A phenylalanine in a loop of the target, an HU domain-containing protein, sat at the centre of the site this nanobody covered. All structures and binding outcomes here were computed, and none was measured.

Target sequence: MAIKFTVVEKPQPGVAGGGIKKWYAQAVSAGELTIDDMVKQIEKFSALSEADIKGVLVALENVAQEALANGYMVRLEKLGTLYPTLSSGGAATEKDFNQSLIKSVGVNYRPGKRILDSMTAAGFEKAK

Starting nanobody: QVQLQESGGGLVQAGGSLRLSCAGSGRISSSYILAWFRQAPGKEREFVSSIYWSDGFTVYRDSVKGRFTIARDNAANAVYLQMNSLKPEDTAVYYCAAQDFRTFRDYWGQGTQVTVSS

Modelled complex:
């Protein structure tokens, strides 16, 4: 199984004025793997029940949510790291900055190296 | 595409040791988890131990922790279960199993009998 892609024509990313249009790969989703799907896979080769596994995974989500809301990075080893981000408008001086300038919150994800290596090793396949 | 063959079962006295082997024929890659299960007469098959092929992370059933050790040998394409301090309640047919995370397919061996007498 490989990452499927289509090809799309678009302006060159990172080139002032867009350069000339070129054809680029765009990933195509193979579907969705849910928490419930993962619980079934993990249960088969573990000493834990589905209920216990689901309980742990839901608890992990809750703990990670609270940690991010409090400004912590969440490090998941092989999966990589989640960290909170902010977007704000600017103030002319530091003294003039007001919390009302904050536009939005976000979460960035930095993948673990082993995940990226595994995806590259699995290869790519053009979608039909 | 993976075939599994167990060996090393037999009759042993309580307190004794046995080492089970599971030889794989076919490619075992980093996407596999290998495991031992057992089934005693009249009981359901139960998980014993597992090992992730990629990094060697291991999991044990509580009742075997400290007595059983699962190990892998990537070069030999094999998994082992070292069973020490055996008890009569460890008597069962032991199965080697594998799951490929990429295809979600399971593979099972035919089983090897372990009998622990008092």
């Amino acid at each position: 199984m490989a990452i499927k892609f289509t090809v799309v024509e678009k302006p060159q990313p990172g080139v002032a004025g867009g350069g000339i249009k070129k054809w680029y790969a765009q990933a195509v989703s193979a579907g969705e793997l849910t928490i419930d799907d993962m619980v079934k896979q993990i249960e088969k080769f573990s000493a834990l029940s589905e209920a216990d596994i689901k309980g742990v995974l839901v608890a992990l989500e809750n703990v990670a949510q609270e940690a991010l809301a409090n400004g912590y990075m969440v490090r998941l080893e092989k999966l990589g790291t989640l960290y909170p981000t902010l977007s704000s408008g600017g103030a002319a001086t530091e003294k003039d900055f007001n919390q009302s300038l904050i536009k939005s919150v976000g979460v960035n994800y930095r993948p673990g190296k082993r995940i990226l290596d595994s995806m590259t090793a699995a290869g790519f396949e053009k979608a039909k | 595409q993976v075939q599994l063959q167990e060996s090393g079962g037999g009759l042993v006295q309580a307190g004794g040791s046995l080492r089970l082997s599971c030889a794989g024929s076919g490619r075992i890659s980093s996407s596999y988890i290998l495991a031992w299960f057992r089934q005693a007469p009249g009981k359901e098959r139960e998980f014993v131990s597992s090992i992730y092929w990629s990094d060697g992370f291991t999991v044990y059933r509580d009742s075997v922790k400290g007595r059983f050790t699962i190990a892998r040998d990537n070069a030999a394409n094999a998994v082992y279960l070292q069973m020490n301090s055996l008890k009569p309640e460890d008597t069962a047919v032991y199965y080697c199993a594998a799951q490929d995370f990429r295809t979600f397919r399971d593979y099972w061996g035919q089983g090897t009998q372990v009998t622990v007498s008092s």

Numbering runs sequentially along each chain and follows no antibody scheme. At the start, target Phe45 was surrounded by the binder's Ile33 and Ala35 (CDR1), Phe37 and Phe47 (framework), and Ala97 and Gln99 (CDR3). Gln99 also hydrogen-bonded to target Gln41, which lay against binder Phe104. Salt bridges joined binder Asp55 to target Lys78 and binder Asp106 to target Lys44. All swaps were in the binder, each made on the working design, meaning the best one so far.

## Mutant 1

Ile33→Met, Ser54→Thr, Asp55→Thr and Phe104→Trp together came out far behind the starting design in the prediction. No reliable pose emerged, so the new contacts were unknown. The swaps removed the charge facing target Lys78 and changed side chains resting on target Phe45 and Gln41, but none could be blamed individually.

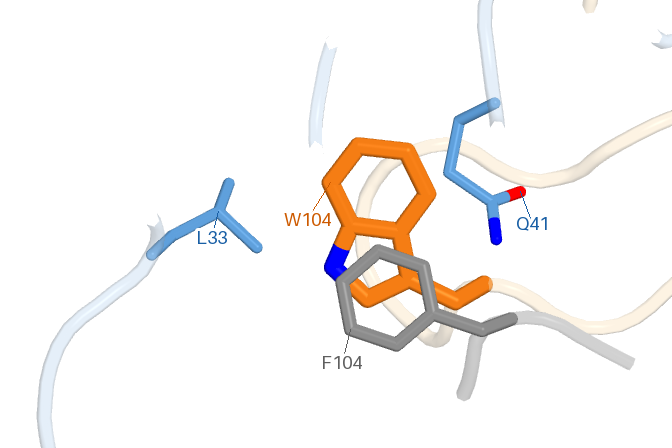
Phe104→Trp near target Leu33 and Gln41, with the old side chain gray, the new one orange and target residues blue. The close-ups each come from a single predicted structure, whose polar contacts are dashed; some don't hold up in repeat predictions, and the text doesn't count them.

## Mutant 2

With Asp55→Ala alone, the nanobody was predicted to bind more weakly. The complex could not be modelled with confidence, but alanine cannot form a salt bridge, so losing this CDR2 link to target Lys78 was the likely cost.

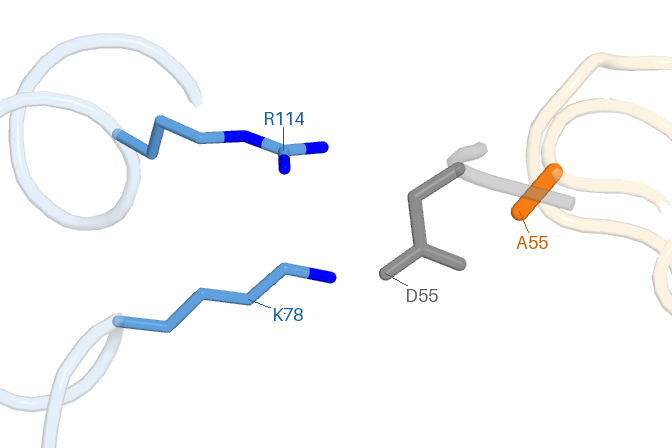
Asp55→Ala beside target Lys78 and Arg114.

## Mutant 3

The predicted effect of Ile33→Leu, Ser54→Arg, Asp55→Tyr and Gln99→Glu was strongly negative. Without a trustworthy pose, the cause stayed open. CDR2 lost an acid and gained a base near target Lys78 and Arg114, plausibly a poor electrostatic match, while two neighbours of target Phe45 also changed.

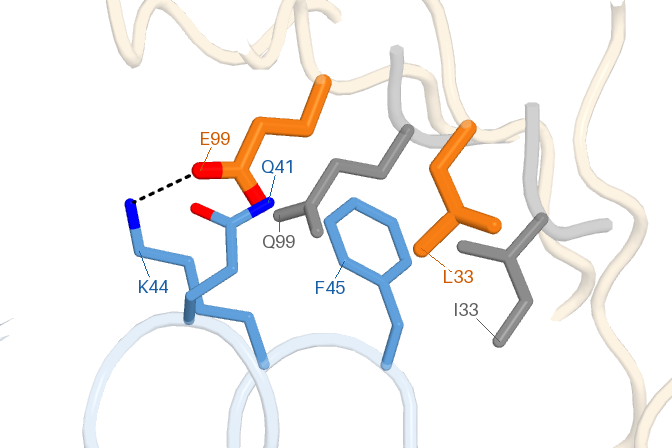
Gln99→Glu and Ile33→Leu with target Gln41, Lys44 and Phe45.

## Mutant 4

Asp55→Ser was predicted to weaken binding, leaving the starting nanobody as the working design. The mutant's placement was uncertain. Serine can hydrogen-bond but, like alanine, has no charge, which suggested that polarity alone was not enough opposite target Lys78.

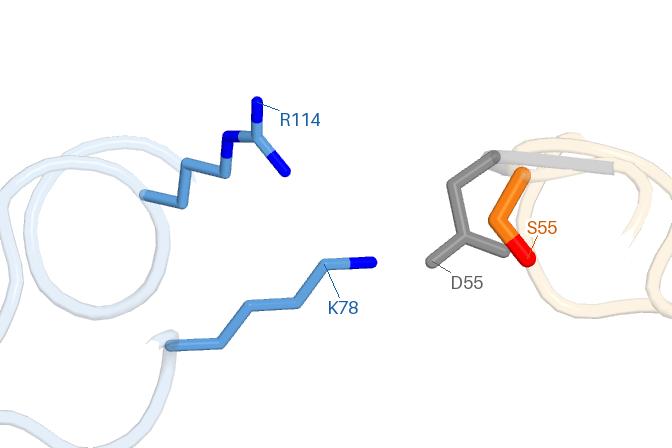
Asp55→Ser beside target Lys78 and Arg114.

## Mutant 5

The Ile33→Leu mutant was predicted to bind more tightly and became the working design. Both isomers rested against target Phe45, but leucine branches one carbon farther from the backbone, which may have let the ring settle better. Binder Gln99 gained a hydrogen bond to the backbone of target Gln41, and binder Asp106 came into contact with Phe45.

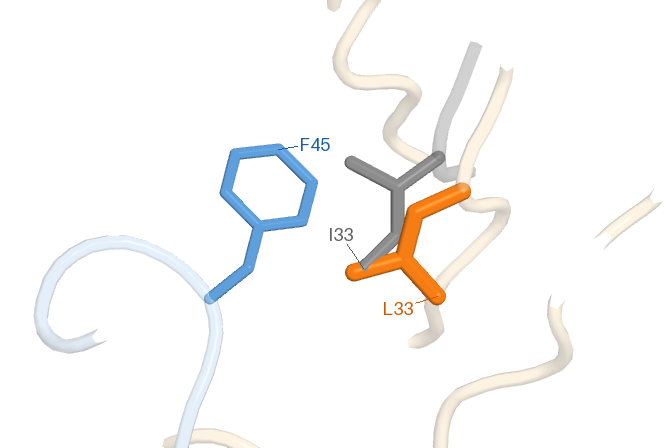
Ile33→Leu next to target Phe45.

## Mutant 6

Gln99→Arg came out behind the working design in the prediction. Arginine kept glutamine's contact with target Phe45 and its bond to the Gln41 backbone, and added another hydrogen bond to Gln41. However, it put a positive charge beside target Lys44, whose salt bridge to binder Asp106 disappeared. The charge mismatch probably outweighed the extra bond.

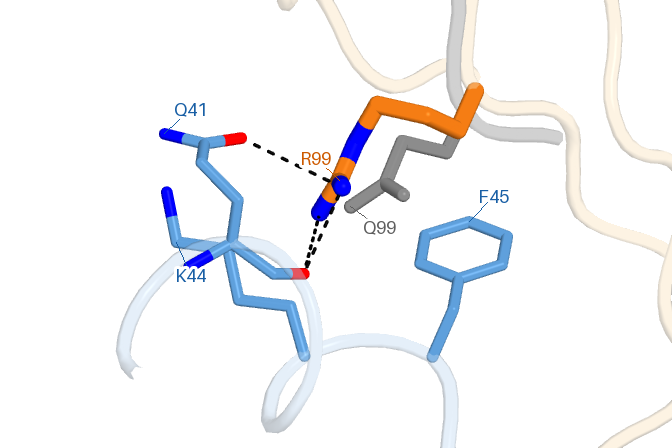
Gln99→Arg among target Gln41, Lys44 and Phe45.

## Mutant 7

Phe101→Leu, in CDR3, was predicted to strengthen binding and was carried forward. Neither side chain touched the target consistently, so direct contacts did not explain the gain. Neighbouring binder Arg102 now lay against target Ala122, hinting that the smaller residue let the loop sit differently.

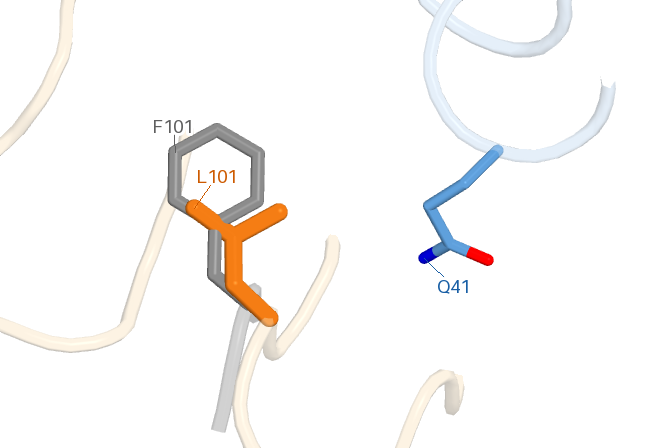
Phe101→Leu with target Gln41.

## Mutant 8

A mutant combining Ser54→Ala, Asp55→Pro, Gln99→His and Phe104→Ser was predicted to bind far more weakly. It gave no dependable pose. In the working design, target Lys78 had a hydrogen bond with binder Ser54 and a salt bridge with Asp55, and neither replacement side chain could supply those. The CDR3 swaps near target Gln41 may have contributed too.

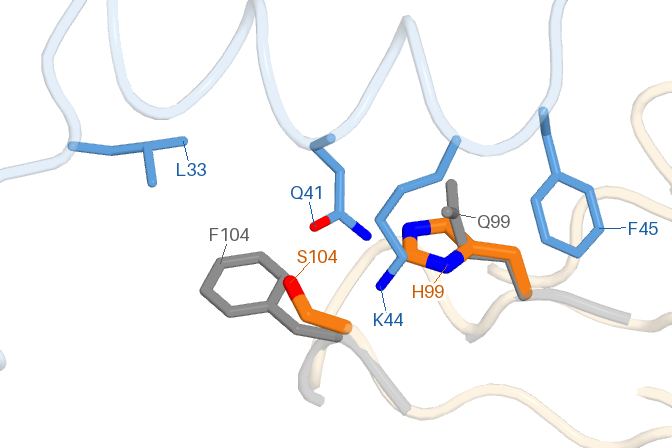
Gln99→His and Phe104→Ser laid onto the earlier design's pose, with target Leu33, Gln41, Lys44 and Phe45.

## Mutant 9

Phe104→Thr came out about level in the prediction and was not adopted. The phenyl ring had leaned on the target's Leu33 and Gln41, whereas threonine only grazed Gln41 and Lys44. Binder Gln99 also lost its bond to the target backbone. Apparently neither that bond nor the ring was essential.

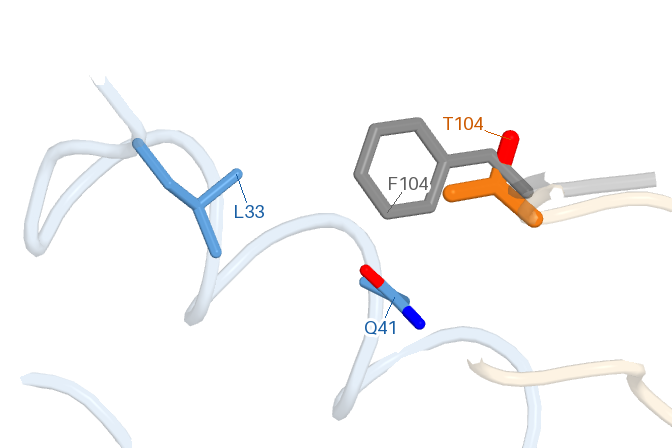
Phe104→Thr near target Leu33 and Gln41.

## Mutant 10

For Phe104→Met, the predicted effect was roughly neutral, and the working design kept its phenylalanine. Methionine preserved contact with target Gln41 but not target Leu33, another sign that this position tolerated quite different side chains.

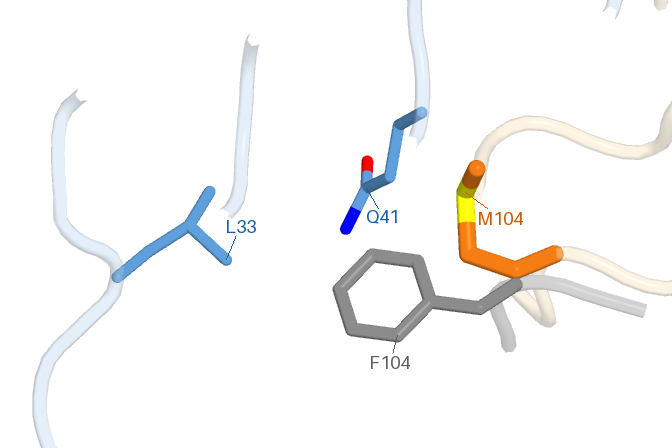
Phe104→Met near target Leu33 and Gln41.

## Mutant 11

Leu33→Met in the binder was predicted to weaken binding. Methionine still touched target Phe45, while binder Gln99 lost its bond to the target Gln41 backbone. Mutant 9 had tolerated that loss, so a likelier explanation was that the flexible, unbranched chain fitted the ring less well.

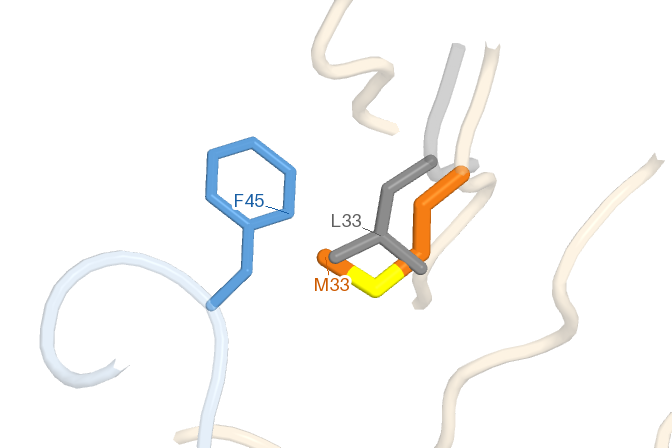
Leu33→Met next to target Phe45.

## Mutant 12

Together, Leu33→His, Asp55→Glu, Ala98→Thr and Leu101→Asp had a large negative predicted effect. The binder could not be placed reliably. Glutamate preserved the charge that had faced target Lys78, but the other swaps made CDR1 and CDR3 more polar. Histidine beside target Phe45 was one suspect, though it was not tested alone.

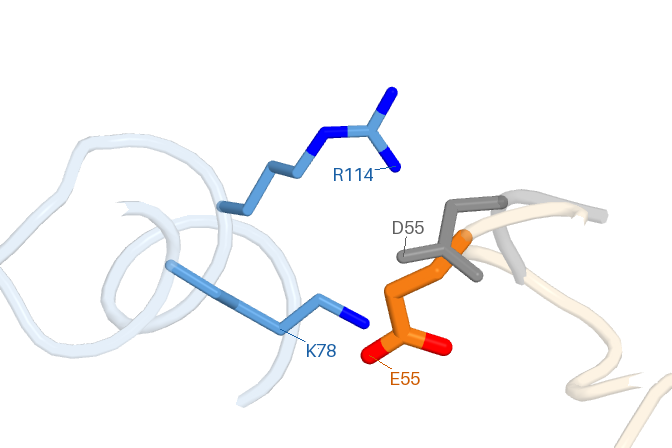
Asp55→Glu laid onto the earlier design's pose, with target Lys78 and Arg114.

## Mutant 13

Leu33→Trp, Ala98→Ile, Arg102→Trp and Asp106→Tyr left the design far behind in the prediction. No convincing pose was found. Larger side chains may have crowded target Phe45, and the swaps also removed the acid paired with target Lys44 and the arginine resting on target Ala122.

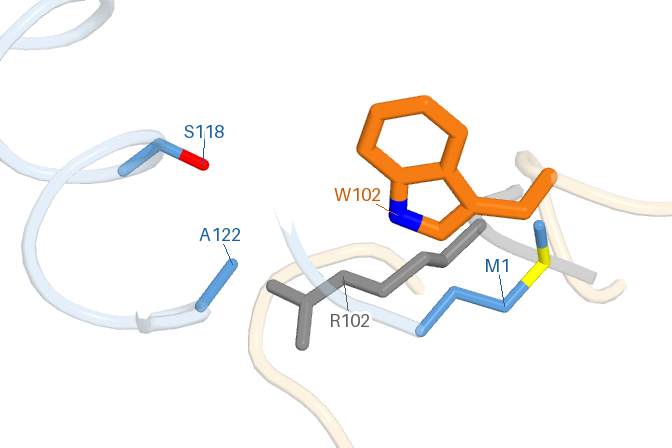
Arg102→Trp laid onto the earlier design's pose, with target Met1, Ser118 and Ala122.

## Mutant 14

With Ala97→Ile, the nanobody was predicted to bind more weakly. Both residues contacted target Phe45, but binder Gln99 lost its hydrogen bond to the target backbone. Alanine's methyl group probably left room for the ring that the bulkier isoleucine took away.

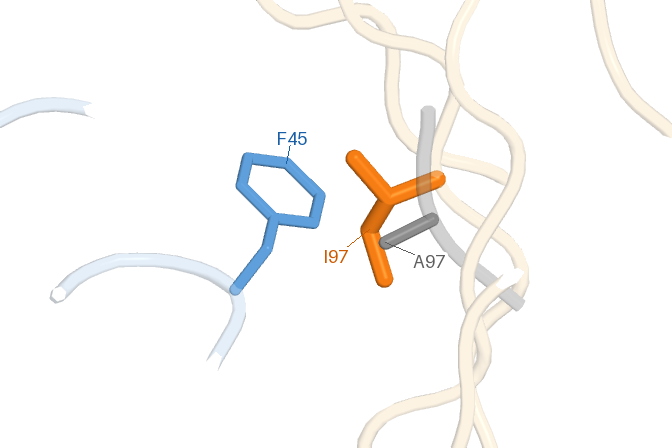
Ala97→Ile next to target Phe45.

## Mutant 15

Arg102→Ile was predicted to weaken binding greatly. Arginine had lain against Ala122 in a target helix, while isoleucine merely brushed target Met1. Arginine's reach or charge may have mattered, although this small contact change did not fully explain so large a drop.

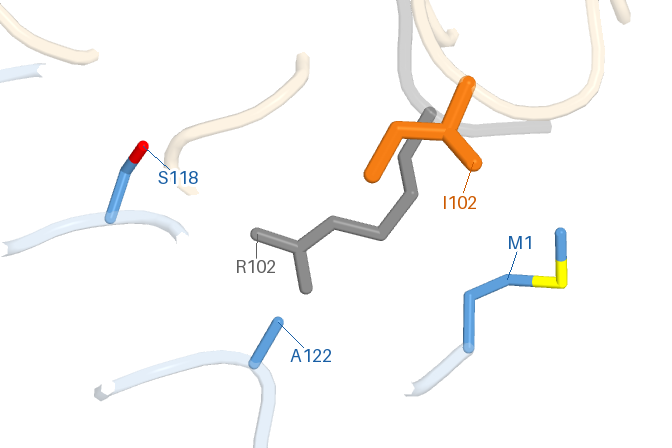
Arg102→Ile with target Met1, Ser118 and Ala122.

## Mutant 16

Ser54→Asp, Asp55→Glu, Phe104→Thr and Asp106→Glu together came out ahead in the prediction, and all four entered the working design. Position 54 traded a hydrogen bond to target Lys78 for a salt bridge with target Arg114, while Glu55 maintained the bridge to Lys78.

In CDR3, Thr104 only skimmed target Gln41, Glu106 lay against target Phe45 in place of the old bridge to Lys44, and Gln99 lost its bond to the target backbone. Two acids facing two basic residues made chemical sense, but no single swap could be credited.

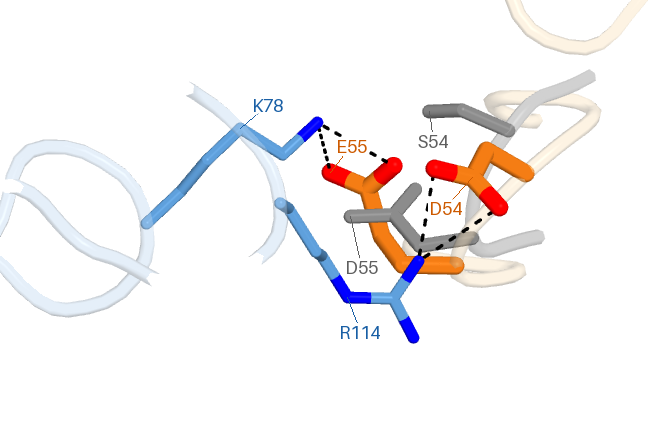
Asp55→Glu and Ser54→Asp beside target Lys78 and Arg114.

## Mutant 17

The reversal Asp54→Ser left predicted binding about unchanged, so Asp54 stayed. Serine gave up the salt bridge and made only glancing contact with target Lys78 and Arg114. That bridge therefore seemed to add little, and the previous gain more likely came from the other swaps.

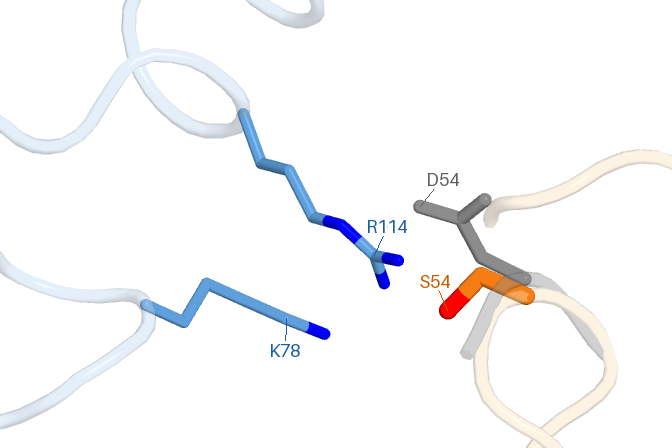
Asp54→Ser beside target Lys78 and Arg114.

## Mutant 18

The combination of Ala35→Thr, Ala98→Leu, Leu101→Phe and Arg102→Tyr was predicted to bind far more weakly. Its pose was too uncertain to interpret. It enlarged two small residues near target Phe45, undid the helpful swap at 101 and replaced the arginine on target Ala122, any of which could have hurt.

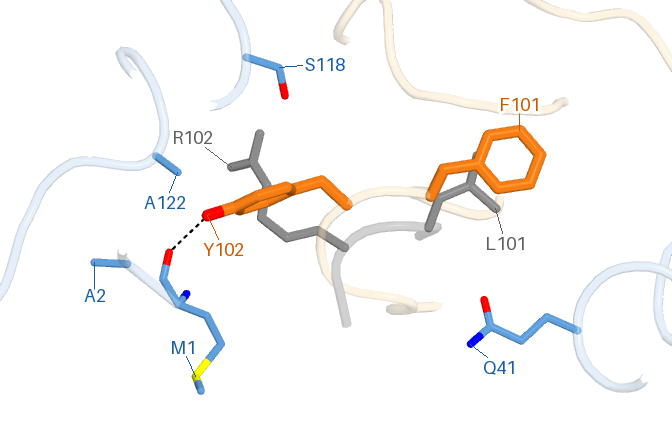
Arg102→Tyr and Leu101→Phe with target Met1, Ala2, Gln41, Ser118 and Ala122.

## The resulting design

Mutant 16 was the best overall, differing from the start by Ile33→Leu, Ser54→Asp, Asp55→Glu, Phe101→Leu, Phe104→Thr and Asp106→Glu. It came out far ahead of the starting nanobody in the prediction, with moderate confidence in its modelled interface.

Final sequence: QVQLQESGGGLVQAGGSLRLSCAGSGRISSSYLLAWFRQAPGKEREFVSSIYWDEGFTVYRDSVKGRFTIARDNAANAVYLQMNSLKPEDTAVYYCAAQDLRTTREYWGQGTQVTVSS

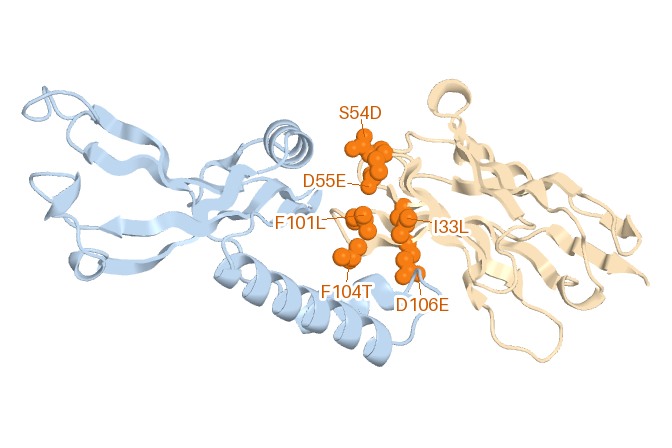
The whole final complex, with the target pale blue, the binder pale orange and side chains that differ from the start as orange spheres.

The predictions favored a close-fitting, mostly hydrophobic pocket for target Phe45, formed by binder Leu33, Ala35, Phe37, Phe47 and Ala97 and completed by Gln99 and Glu106. Leucine did better than isoleucine or methionine at 33, and alanine better than isoleucine at 97. Beyond the pocket, they favored an acid at 55 for target Lys78, arginine at 102 reaching target Ala122, and leucine over phenylalanine at 101. Positions 54 and 104 were more forgiving.

The changes to avoid, on these predictions, were neutralizing position 55, adding bulk inside the pocket, placing a positive charge at 99 beside target Lys44, and trading Arg102 for a shorter hydrophobic residue.